# Designing an antibody against BolA

The target is a BolA protein from Rhodobacterales, possibly a single domain of it. Its binding site spans a basic helical stretch, neighbouring loops and a strand near the C-terminus.

Target sequence: MRLDAQIRDRLQAAFRPQRLEVINESAQHAGHAGDDGSGESHWRVRISDESFEGQSRIARHRAIHAAIGRDLMDRIHALAIEIG

Starting antibody Fv: VH: EVQLVESGPALVKPTQTLTLTCSFSGFSLSTTEVNISWIRQPPGKALEWLALILTSPVEDYITYSSSLKTRLTISKDTSKSQVVLTMTNMDPVDTATYYCARLHEFDPGDDDALDLWGRGTLVTVSS VL: QPVLTQPPSASGTPGQRVTISCSGSSSNIGSGSVSWYQQVPGTAPKLLIYGNNKRPSGVPDRFSGSKSATSASLAISGLQSEDEADYYCAADDPYILGYDVFGGGTKLTVL

Co-folded model of the target and the binder:
């Protein structure tokens, strides 16, 4: 299973998001620092979910990272999170 | 009263691994979340962010400066109330004062900032 | 080059008001929030301003911050000799938690 599908599945399982986009940005960093040549190093998540209401920014980031999990996060060089 | 104190060697040789410890009081890492950033400042130069750890009793959230990620490891020692930063393959350009600082959430909203800093520890990498 | 540009120095006399500018871009100051840090020589930085214009407890109200488009400003009114220090602006990244970009610092001299 590709990494985008795994990230999406875990976020869907942990949340019931109104908006979920999992975007591979690795091509924008090809040949630069942090590029491991895998094509799966740099990611953006755009997500909106009712559970984020009333949570701080740090709490929202904790929840998203926990849902993705350490095993997938260790395979990613950079993750940008847009909550909205 | 919460305090942060950095400790580590004052002098390292090129290629050696640096280990820095941020010790703090007033919290138990077994029951309390704390957010720690590591920042360095070369003599006479600007501050540079290195890493963040958000601790919790269950799972830590860790991010690193993308340019330094391959050289950095951050961890916690719950029994000693410490956060540990390891930096491999030290070079003279890494000479700096190293700080640990608390990332504090200001209520309400999305505002956070480094509201509590250790005194810093100067690490010189020999040429 | 620091990502945020500050004048390297500023000066004033006791009782005056001084301002320190911080220039950035739409990707940092324009999208994130600004904080300011004071560093007295030989000491660690101390937080003065968070969230563009807010003061943490214990910071006198003679320190104030503002933000406009891609620039930020720190103002110090009623300047005192103990205000002689280095001042750094910082902008957080709106999407990558904990990632801050810093200005090069401004050395404030009290004449």
């Amino acid at each position: 299973m590709r990494l985008d599908a795994q990230i999406r599945d875990r976020l869907q399982a942990a949340f019931r998001p109104q908006r979920l986009e999992v975007i591979n940005e690795s091509a924008q960093h090809a040949g630069h620092a942090g590029d491991d040549g895998s094509g799966e190093s740099h990611w953006r998540v755009r997500i909106s979910d009712e559970s984020f209401e009333g949570q701080s920014r740090i709490a929202r980031h904790r929840a998203i990272h926990a849902a993705i999990g350490r095993d997938l996060m260790d395979r990613i060089h950079a993750l940008a999170i847009e909550i909205g | 009263e919460v305090q942060l104190v950095e400790s580590g060697p004052a002098l390292v040789k090129p290629t050696q691994t640096l280990t820095l410890t941020c010790s703090f009081s007033g919290f138990s890492l077994s029951t309390t979340e704390v957010n720690i950033s590591w920042i360095r400042q070369p003599p006479g130069k600007a501050l540079e962010w290195l890493a963040l750890i958000l601790t919790s009793p269950v799972e830590d959230y860790i991010t690193y400066s993308s340019s330094l990620k391959t050289r950095l490891t951050i961890s916690k020692d719950t029994s000693k109330s410490q956060v540990v930063l390891t930096m491999t393959n030290m070079d003279p350009v890494d000479t700096a004062t190293y700080y640990c600082a608390r990332l504090h959430e200001f209520d309400p909203g999305d505002d956070d900032a480094l509201d509590l800093w250790g005194r810093g520890t100067l690490v010189t990498v020999s040429s | 080059q620091p990502v945020l540009t500050q004048p390297p120095s500023a000066s004033g006399t006791p009782g005056q008001r001084v301002t320190i500018s911080c220039s950035g871009s739409s990707s940092n100051i324009g999208s994130g929030s600004v904080s300011w840090y004071q560093q007295v020589p030989g000491t660690a930085p101390k937080l003065l301003i968070y969230g563009n214009n807010k003061r943490p407890s214990g910071v006198p109200d003679r320190f104030s911050g503002s933000k406009s488009a891609t620039s930020a400003s720190l103002a110090i009114s009623g300047l005192q000799s103990e205000d002689e220090a280095d001042y750094y602006c910082a902008a957080d990244d709106p999407y990558i938690l904990g990632y801050d970009v810093f200005g090069g610092g401004t050395k404030l001299t009290v004449l």

Numbering runs sequentially along each chain. All structures and binding effects here are computed, not measured. Each candidate adds a mutation to the working design, the best so far, and is compared with it.

## 1. Light-chain Y95K

Q: Before light-chain Y95K goes on the order sheet, is it predicted to hurt binding?

A: Yes, predicted binding suffers. In CDR-L3, Y95 lies against target A80, I81 and E82, pairing backbones with I81. Lysine keeps only the E82 contact and pairs with target I83 as the pose shifts. The broad ring probably suits this strand better than a flexible, charged chain.

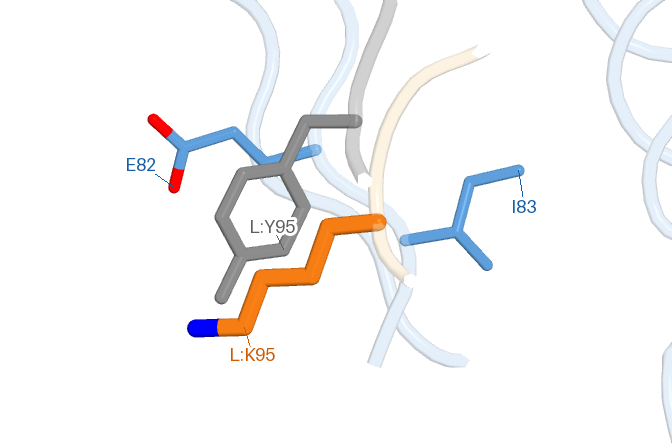
Light-chain Y95K near target E82 and I83, with the old binder overlaid on the new pose (old side chain gray, new orange, target blue). The close-ups each come from a single predicted structure, whose polar contacts are dashed; the text counts only contacts that most of the models share.

## 2. Heavy-chain D110Y

Q: Is heavy-chain D110Y expected to bind less well than the working design?

A: Yes, less well. D110, in CDR-H3, touches target R57 and forms a salt bridge with target R60. Tyrosine removes the charge and adds bulk, but the candidate's pose is too uncertain to establish a cause.

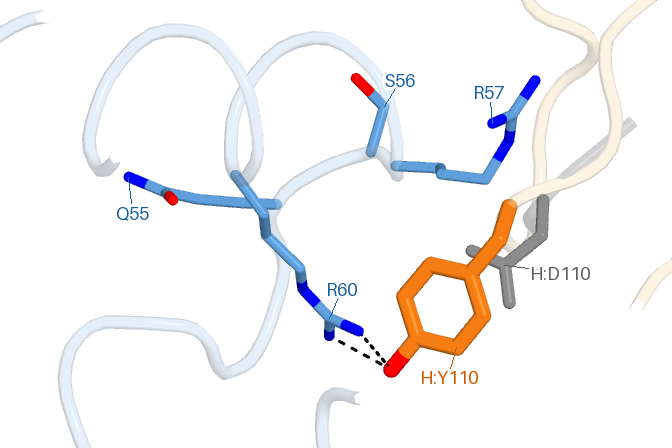
Heavy-chain D110Y with target Q55, S56, R57 and R60.

## 3. Heavy-chain Y61M

Q: Is heavy-chain Y61M modelled as a tighter or a looser binder?

A: Tighter, so it enters the working design. Both residues at this CDR-H2 position rest against target H61 and H65, but flexible methionine may fit them more comfortably. The heavy-chain E59 backbone gains a hydrogen bond to target R62, while heavy-chain L103 loses target I58.

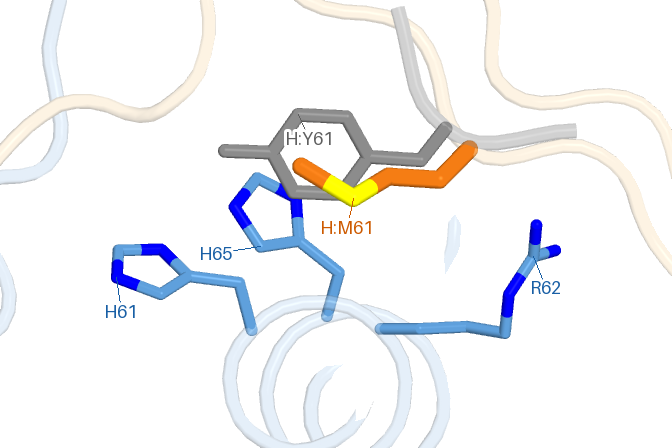
Heavy-chain Y61M with target H61, R62 and H65.

## 4. Heavy-chain S56I

Q: Is the computed effect of heavy-chain S56I on affinity positive, negative or null?

A: Negative. This CDR-H2 serine only grazes target R62. Isoleucine makes fuller contact, but the heavy-chain T55 and E59 backbones lose their hydrogen bonds to that arginine, suggesting that the branched side chain crowds a polar arrangement.

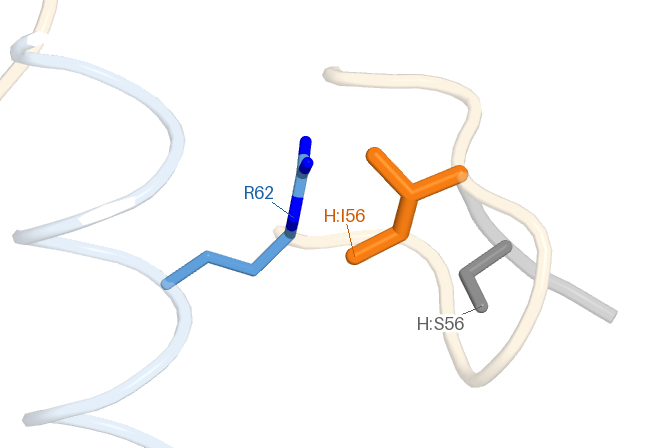
Heavy-chain S56I beside target R62.

## 5. Light-chain D92Q

Q: Where do predictions sort light-chain D92Q: stronger binder, weaker binder or no change?

A: Stronger binder, and the mutation is kept. In CDR-L3, aspartate hardly reaches target R57, whereas glutamine settles against it. A longer, neutral side chain may suit this spot, despite the arginine's positive charge.

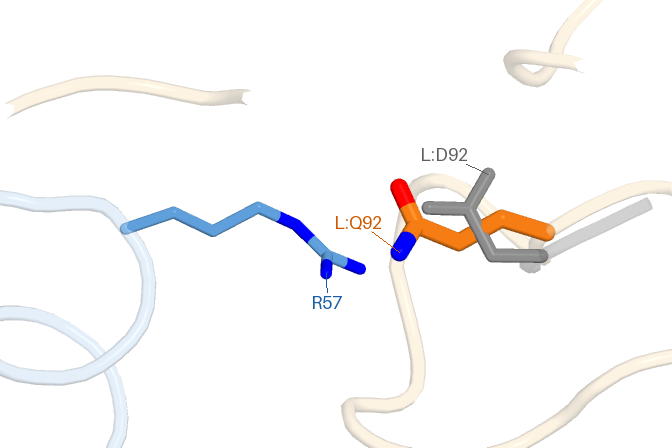
Light-chain D92Q beside target R57.

## 6. Heavy-chain D112E

Q: Heavy-chain D112E: good idea or bad idea for predicted binding?

A: Bad idea; predicted binding drops. Glutamate preserves this CDR-H3 salt bridge with target R57 but loses contact with target I58. Light-chain Y95 gains contacts, while heavy-chain T55, M61 and K69 each lose one. The extra methylene may displace the interface.

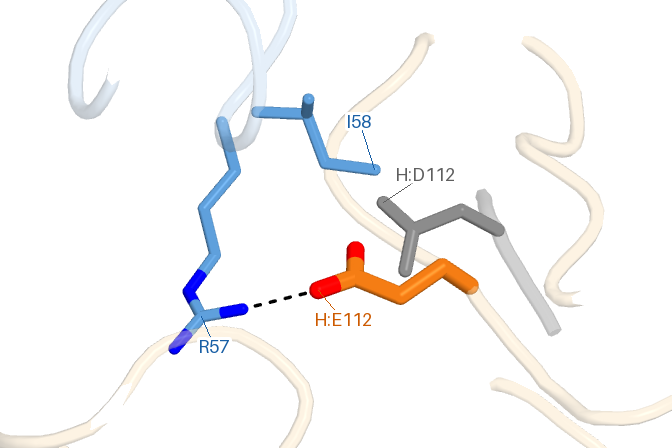
Heavy-chain D112E with target R57 and I58.

## 7. Heavy-chain D110N

Q: Before ordering heavy-chain D110N, should we expect it to hurt binding?

A: Yes, modelled binding suffers. D110 now only brushes target R57 and R60, and asparagine contacts target S56 instead. Heavy-chain E59 trades its backbone hydrogen bond with target R62 for a salt bridge with target R70. That rearrangement may matter more than the missing charge.

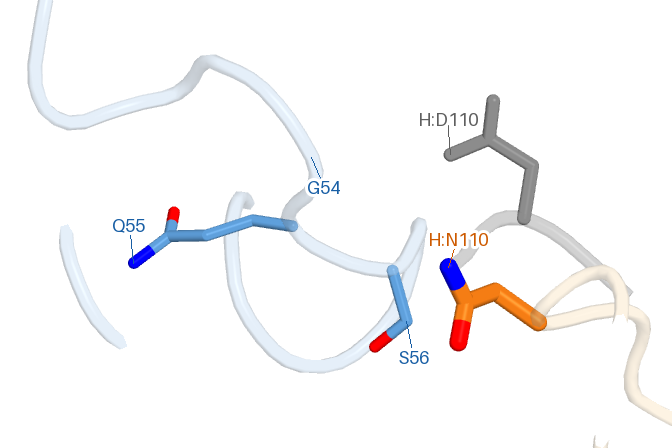
Heavy-chain D110N near target G54, Q55 and S56, with the old binder overlaid on the new pose.

## 8. Heavy-chain G109T

Q: Is heavy-chain G109T predicted to bind less well than the working design?

A: No, about as well, and glycine stays. This CDR-H3 position loses a backbone hydrogen bond with target R57, and threonine finds no lasting partner. A new contact between heavy-chain S67 and target A33 may compensate.

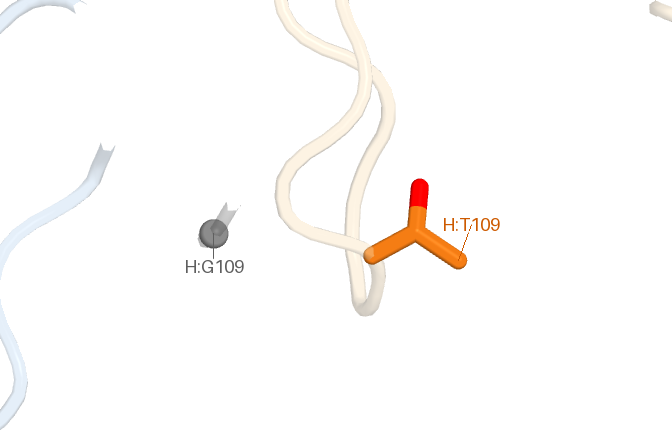
Heavy-chain G109T, with the old binder overlaid on the new pose and no target residue close enough to draw.

## 9. Heavy-chain L103V

Q: Is heavy-chain L103V computed to bind more tightly or more loosely?

A: More loosely. In the current working design, this CDR-H3 leucine rests on target I58. The shorter valine scarcely reaches it, probably leaving that hydrophobic surface less covered. Heavy-chain L54 also loses target R62.

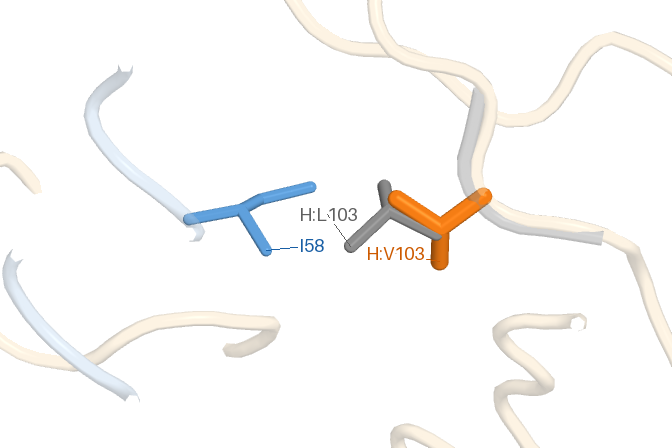
Heavy-chain L103V beside target I58.

## 10. Light-chain L97I

Q: Is the predicted effect of light-chain L97I positive, negative or null?

A: Negative. Both isomers at this CDR-L3 position touch target R57, I58 and H61, but heavy-chain L54 loses target R62. Branching nearer the backbone may spoil the fit even though hydrophobicity is preserved.

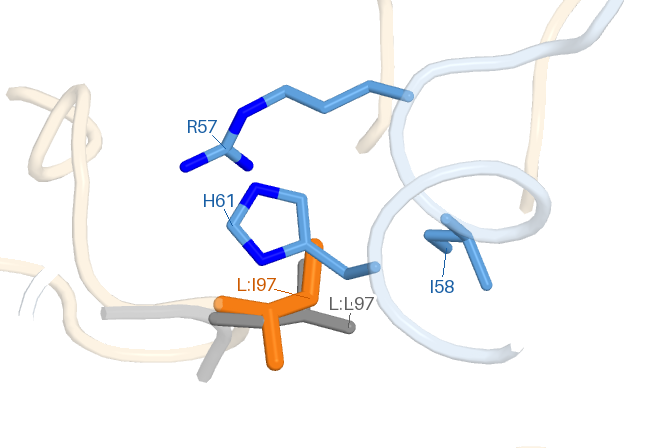
Light-chain L97I with target R57, I58 and H61.

## 11. Light-chain D100V

Q: Which predicted bin takes light-chain D100V: stronger, weaker or unchanged?

A: Stronger, and it joins the working design. Neither residue at this CDR-L3 position holds a target contact. Heavy-chain S67 gains target A33, while heavy-chain D112 loses target I58 and light-chain L97 loses target R57. These contacts don't explain the gain, which may be indirect.

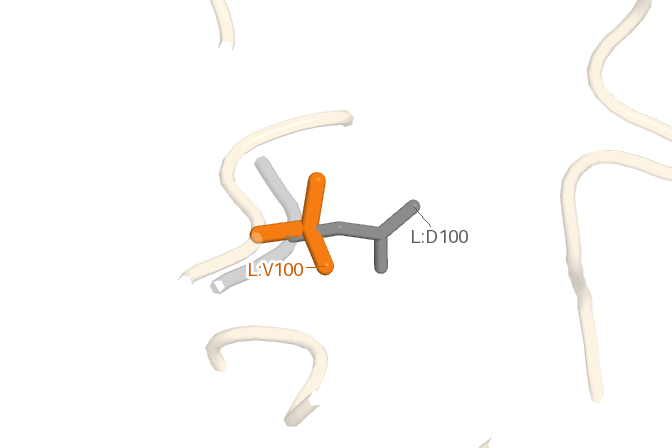
Light-chain D100V, with no target residue close enough to draw.

## 12. Heavy-chain V58T

Q: Heavy-chain V58T: good or bad for modelled binding?

A: Neither, really; it holds about steady, and valine stays. These similarly sized CDR-H2 residues both lack a consistent target contact, which may explain the tolerance. Heavy-chain M61 loses target R62 without evident cost.

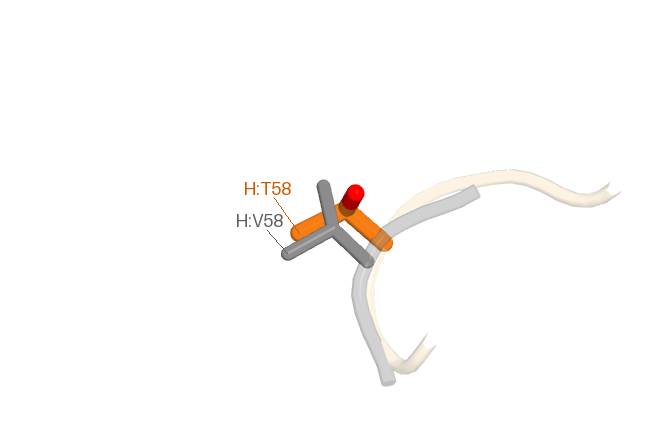
Heavy-chain V58T, with no target residue close enough to draw.

## 13. Light-chain I96E

Q: Before light-chain I96E is ordered, do predictions say it hurts?

A: Yes, predicted binding falls. Both residues at this CDR-L3 position touch target A80, but alanine's methyl group offers a carboxylate no partner, so isoleucine is probably the better match. Heavy-chain M61 also loses target R62.

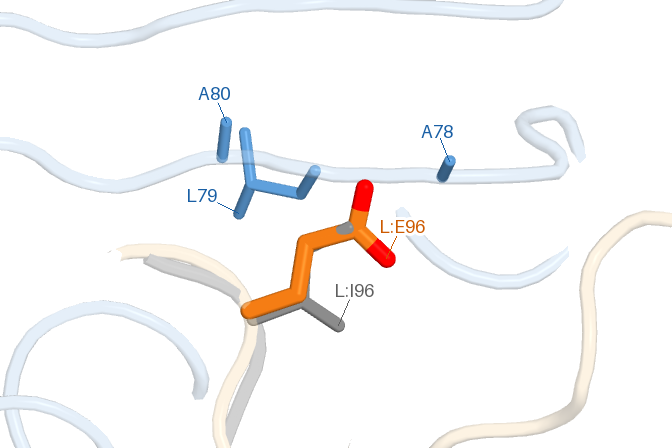
Light-chain I96E with target A78, L79 and A80.

## 14. Heavy-chain D110N

Q: Now that light-chain V100 is present, is heavy-chain D110N expected to bind less well?

A: No, about as well, and aspartate stays. Contact with target R57 thins, while heavy-chain E105 gains a hydrogen bond to the target I58 backbone. Compared with candidate 7, this suggests that the mutation's cost depends on the surrounding design.

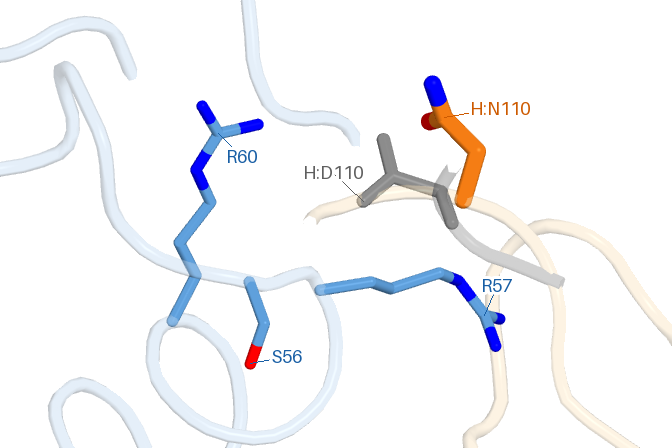
Heavy-chain D110N with target S56, R57 and R60.

## 15. Light-chain Q92D

Q: Is the light-chain Q92D reversion modelled as tighter or looser?

A: Looser, agreeing with candidate 5. Glutamine now only skims target R57, while aspartate forms a salt bridge with it and CDR-H3 gains contacts. However, heavy-chain S67 loses target A33, and heavy-chain K69 loses hydrogen bonds to the target M73 and I76 backbones. Those framework losses may outweigh the gains.

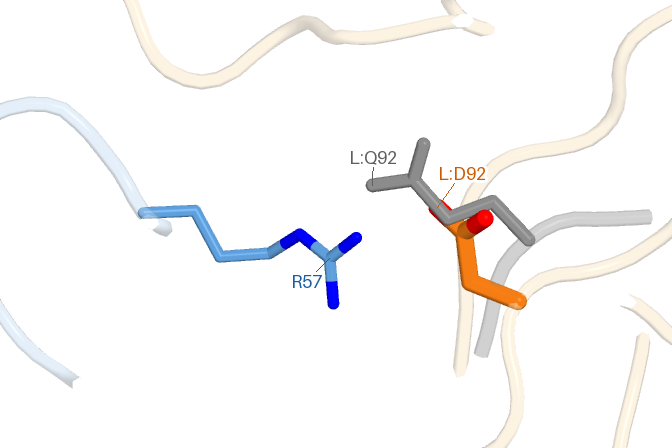
Light-chain Q92D beside target R57.

## 16. Light-chain L97Q

Q: Is the computed effect of light-chain L97Q positive, negative or null?

A: Strongly negative. Leucine covers target I58 and H61. Glutamine leaves both, touching target A78 and hydrogen-bonding to the target H77 backbone. The pose shifts, with CDR-H3 gaining contacts and heavy-chain L54, S67 and K69 losing some. A polar amide seems a poor substitute for leucine's snug fit.

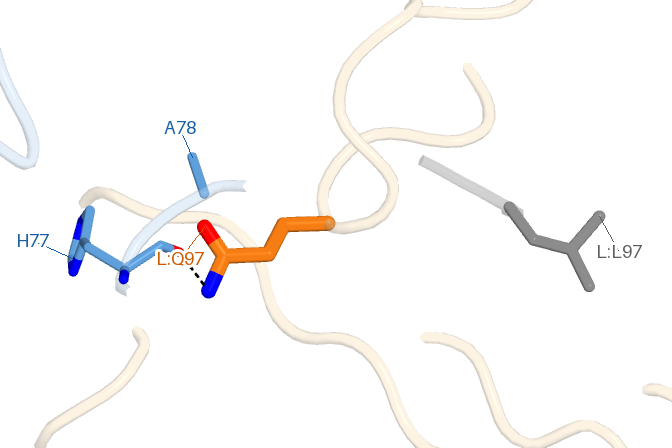
Light-chain L97Q near target H77 and A78, with the old binder overlaid on the new pose.

## 17. Light-chain L97N

Q: Sort light-chain L97N by predicted binding: stronger, weaker or no change?

A: Much weaker. Asparagine also abandons target I58 and H61, reaching target A78 and hydrogen-bonding to the target L79 backbone. Together with isoleucine and glutamine, it suggests that this position needs both leucine's hydrophobicity and its shape.

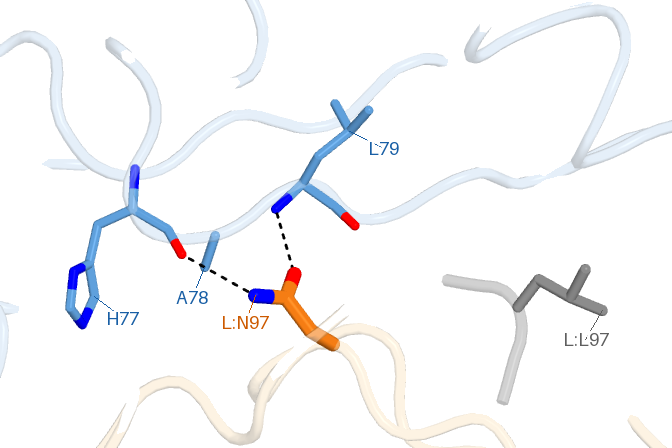
Light-chain L97N near target H77, A78 and L79, with the old binder overlaid on the new pose.

## 18. Light-chain D93N

Q: Light-chain D93N: good idea or bad idea for expected binding?

A: Neither; predicted binding hardly moves, and aspartate stays. This CDR-L3 residue hydrogen-bonds to target R57 through its backbone, which asparagine preserves, so the charge appears dispensable. Heavy-chain S66, S67 and K69 each lose a contact without clear penalty.

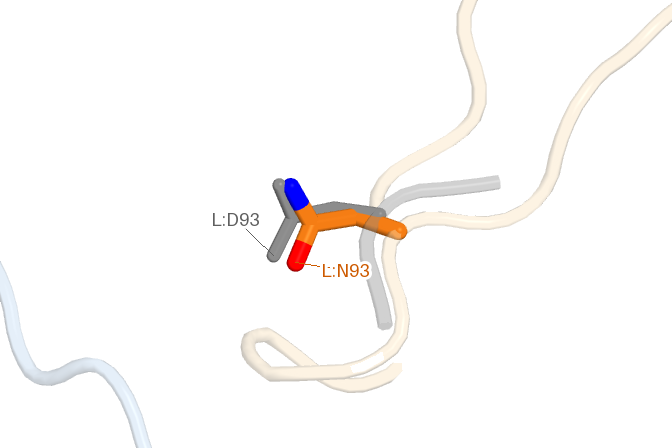
Light-chain D93N, with no target residue close enough to draw.

## The resulting design

The best design is candidate 11, carrying heavy-chain Y61M and light-chain D92Q/D100V. It is predicted to bind far better than the starting antibody, with moderate confidence in the modelled interface.

Final sequence: VH: EVQLVESGPALVKPTQTLTLTCSFSGFSLSTTEVNISWIRQPPGKALEWLALILTSPVEDMITYSSSLKTRLTISKDTSKSQVVLTMTNMDPVDTATYYCARLHEFDPGDDDALDLWGRGTLVTVSS VL: QPVLTQPPSASGTPGQRVTISCSGSSSNIGSGSVSWYQQVPGTAPKLLIYGNNKRPSGVPDRFSGSKSATSASLAISGLQSEDEADYYCAAQDPYILGYVVFGGGTKLTVL

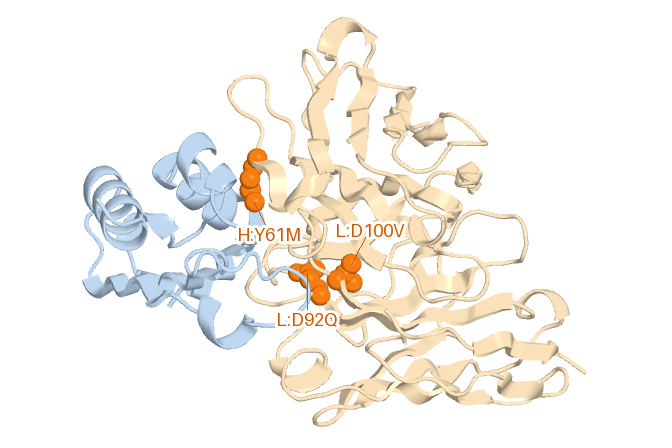
The final complex, with the target pale blue, the binder pale orange and side chains that differ from the start as orange spheres.

## What this target wants

On the target's helical face, predictions favor well-fitted hydrophobic side chains: light-chain L97 against target I58 and H61, and heavy-chain M61 against target H61 and H65. Leucine also beats valine at heavy-chain 103. Along the target's A80–E82 strand, they favor aromatic light-chain Y95 and nonpolar I96.

Target R57 takes a salt bridge from the short heavy-chain D112 and backbone hydrogen bonds from light-chain D93 and P94. Target R62 binds the heavy-chain T55 and E59 backbones, with a small serine favored at heavy-chain 56. Heavy-chain E105 hydrogen-bonds to target S56, and heavy-chain K69 to the target M73 and I76 backbones, though neither binder position is tested.

The predictions favor neutral glutamine and valine over aspartate at light-chain 92 and 100. They disfavor polar residues at light-chain 97, the tested charges at light-chain 95 and 96, and larger replacements at heavy-chain 56, 110 and 112. Even on this arginine-rich surface, an extra salt bridge does not guarantee better predicted binding.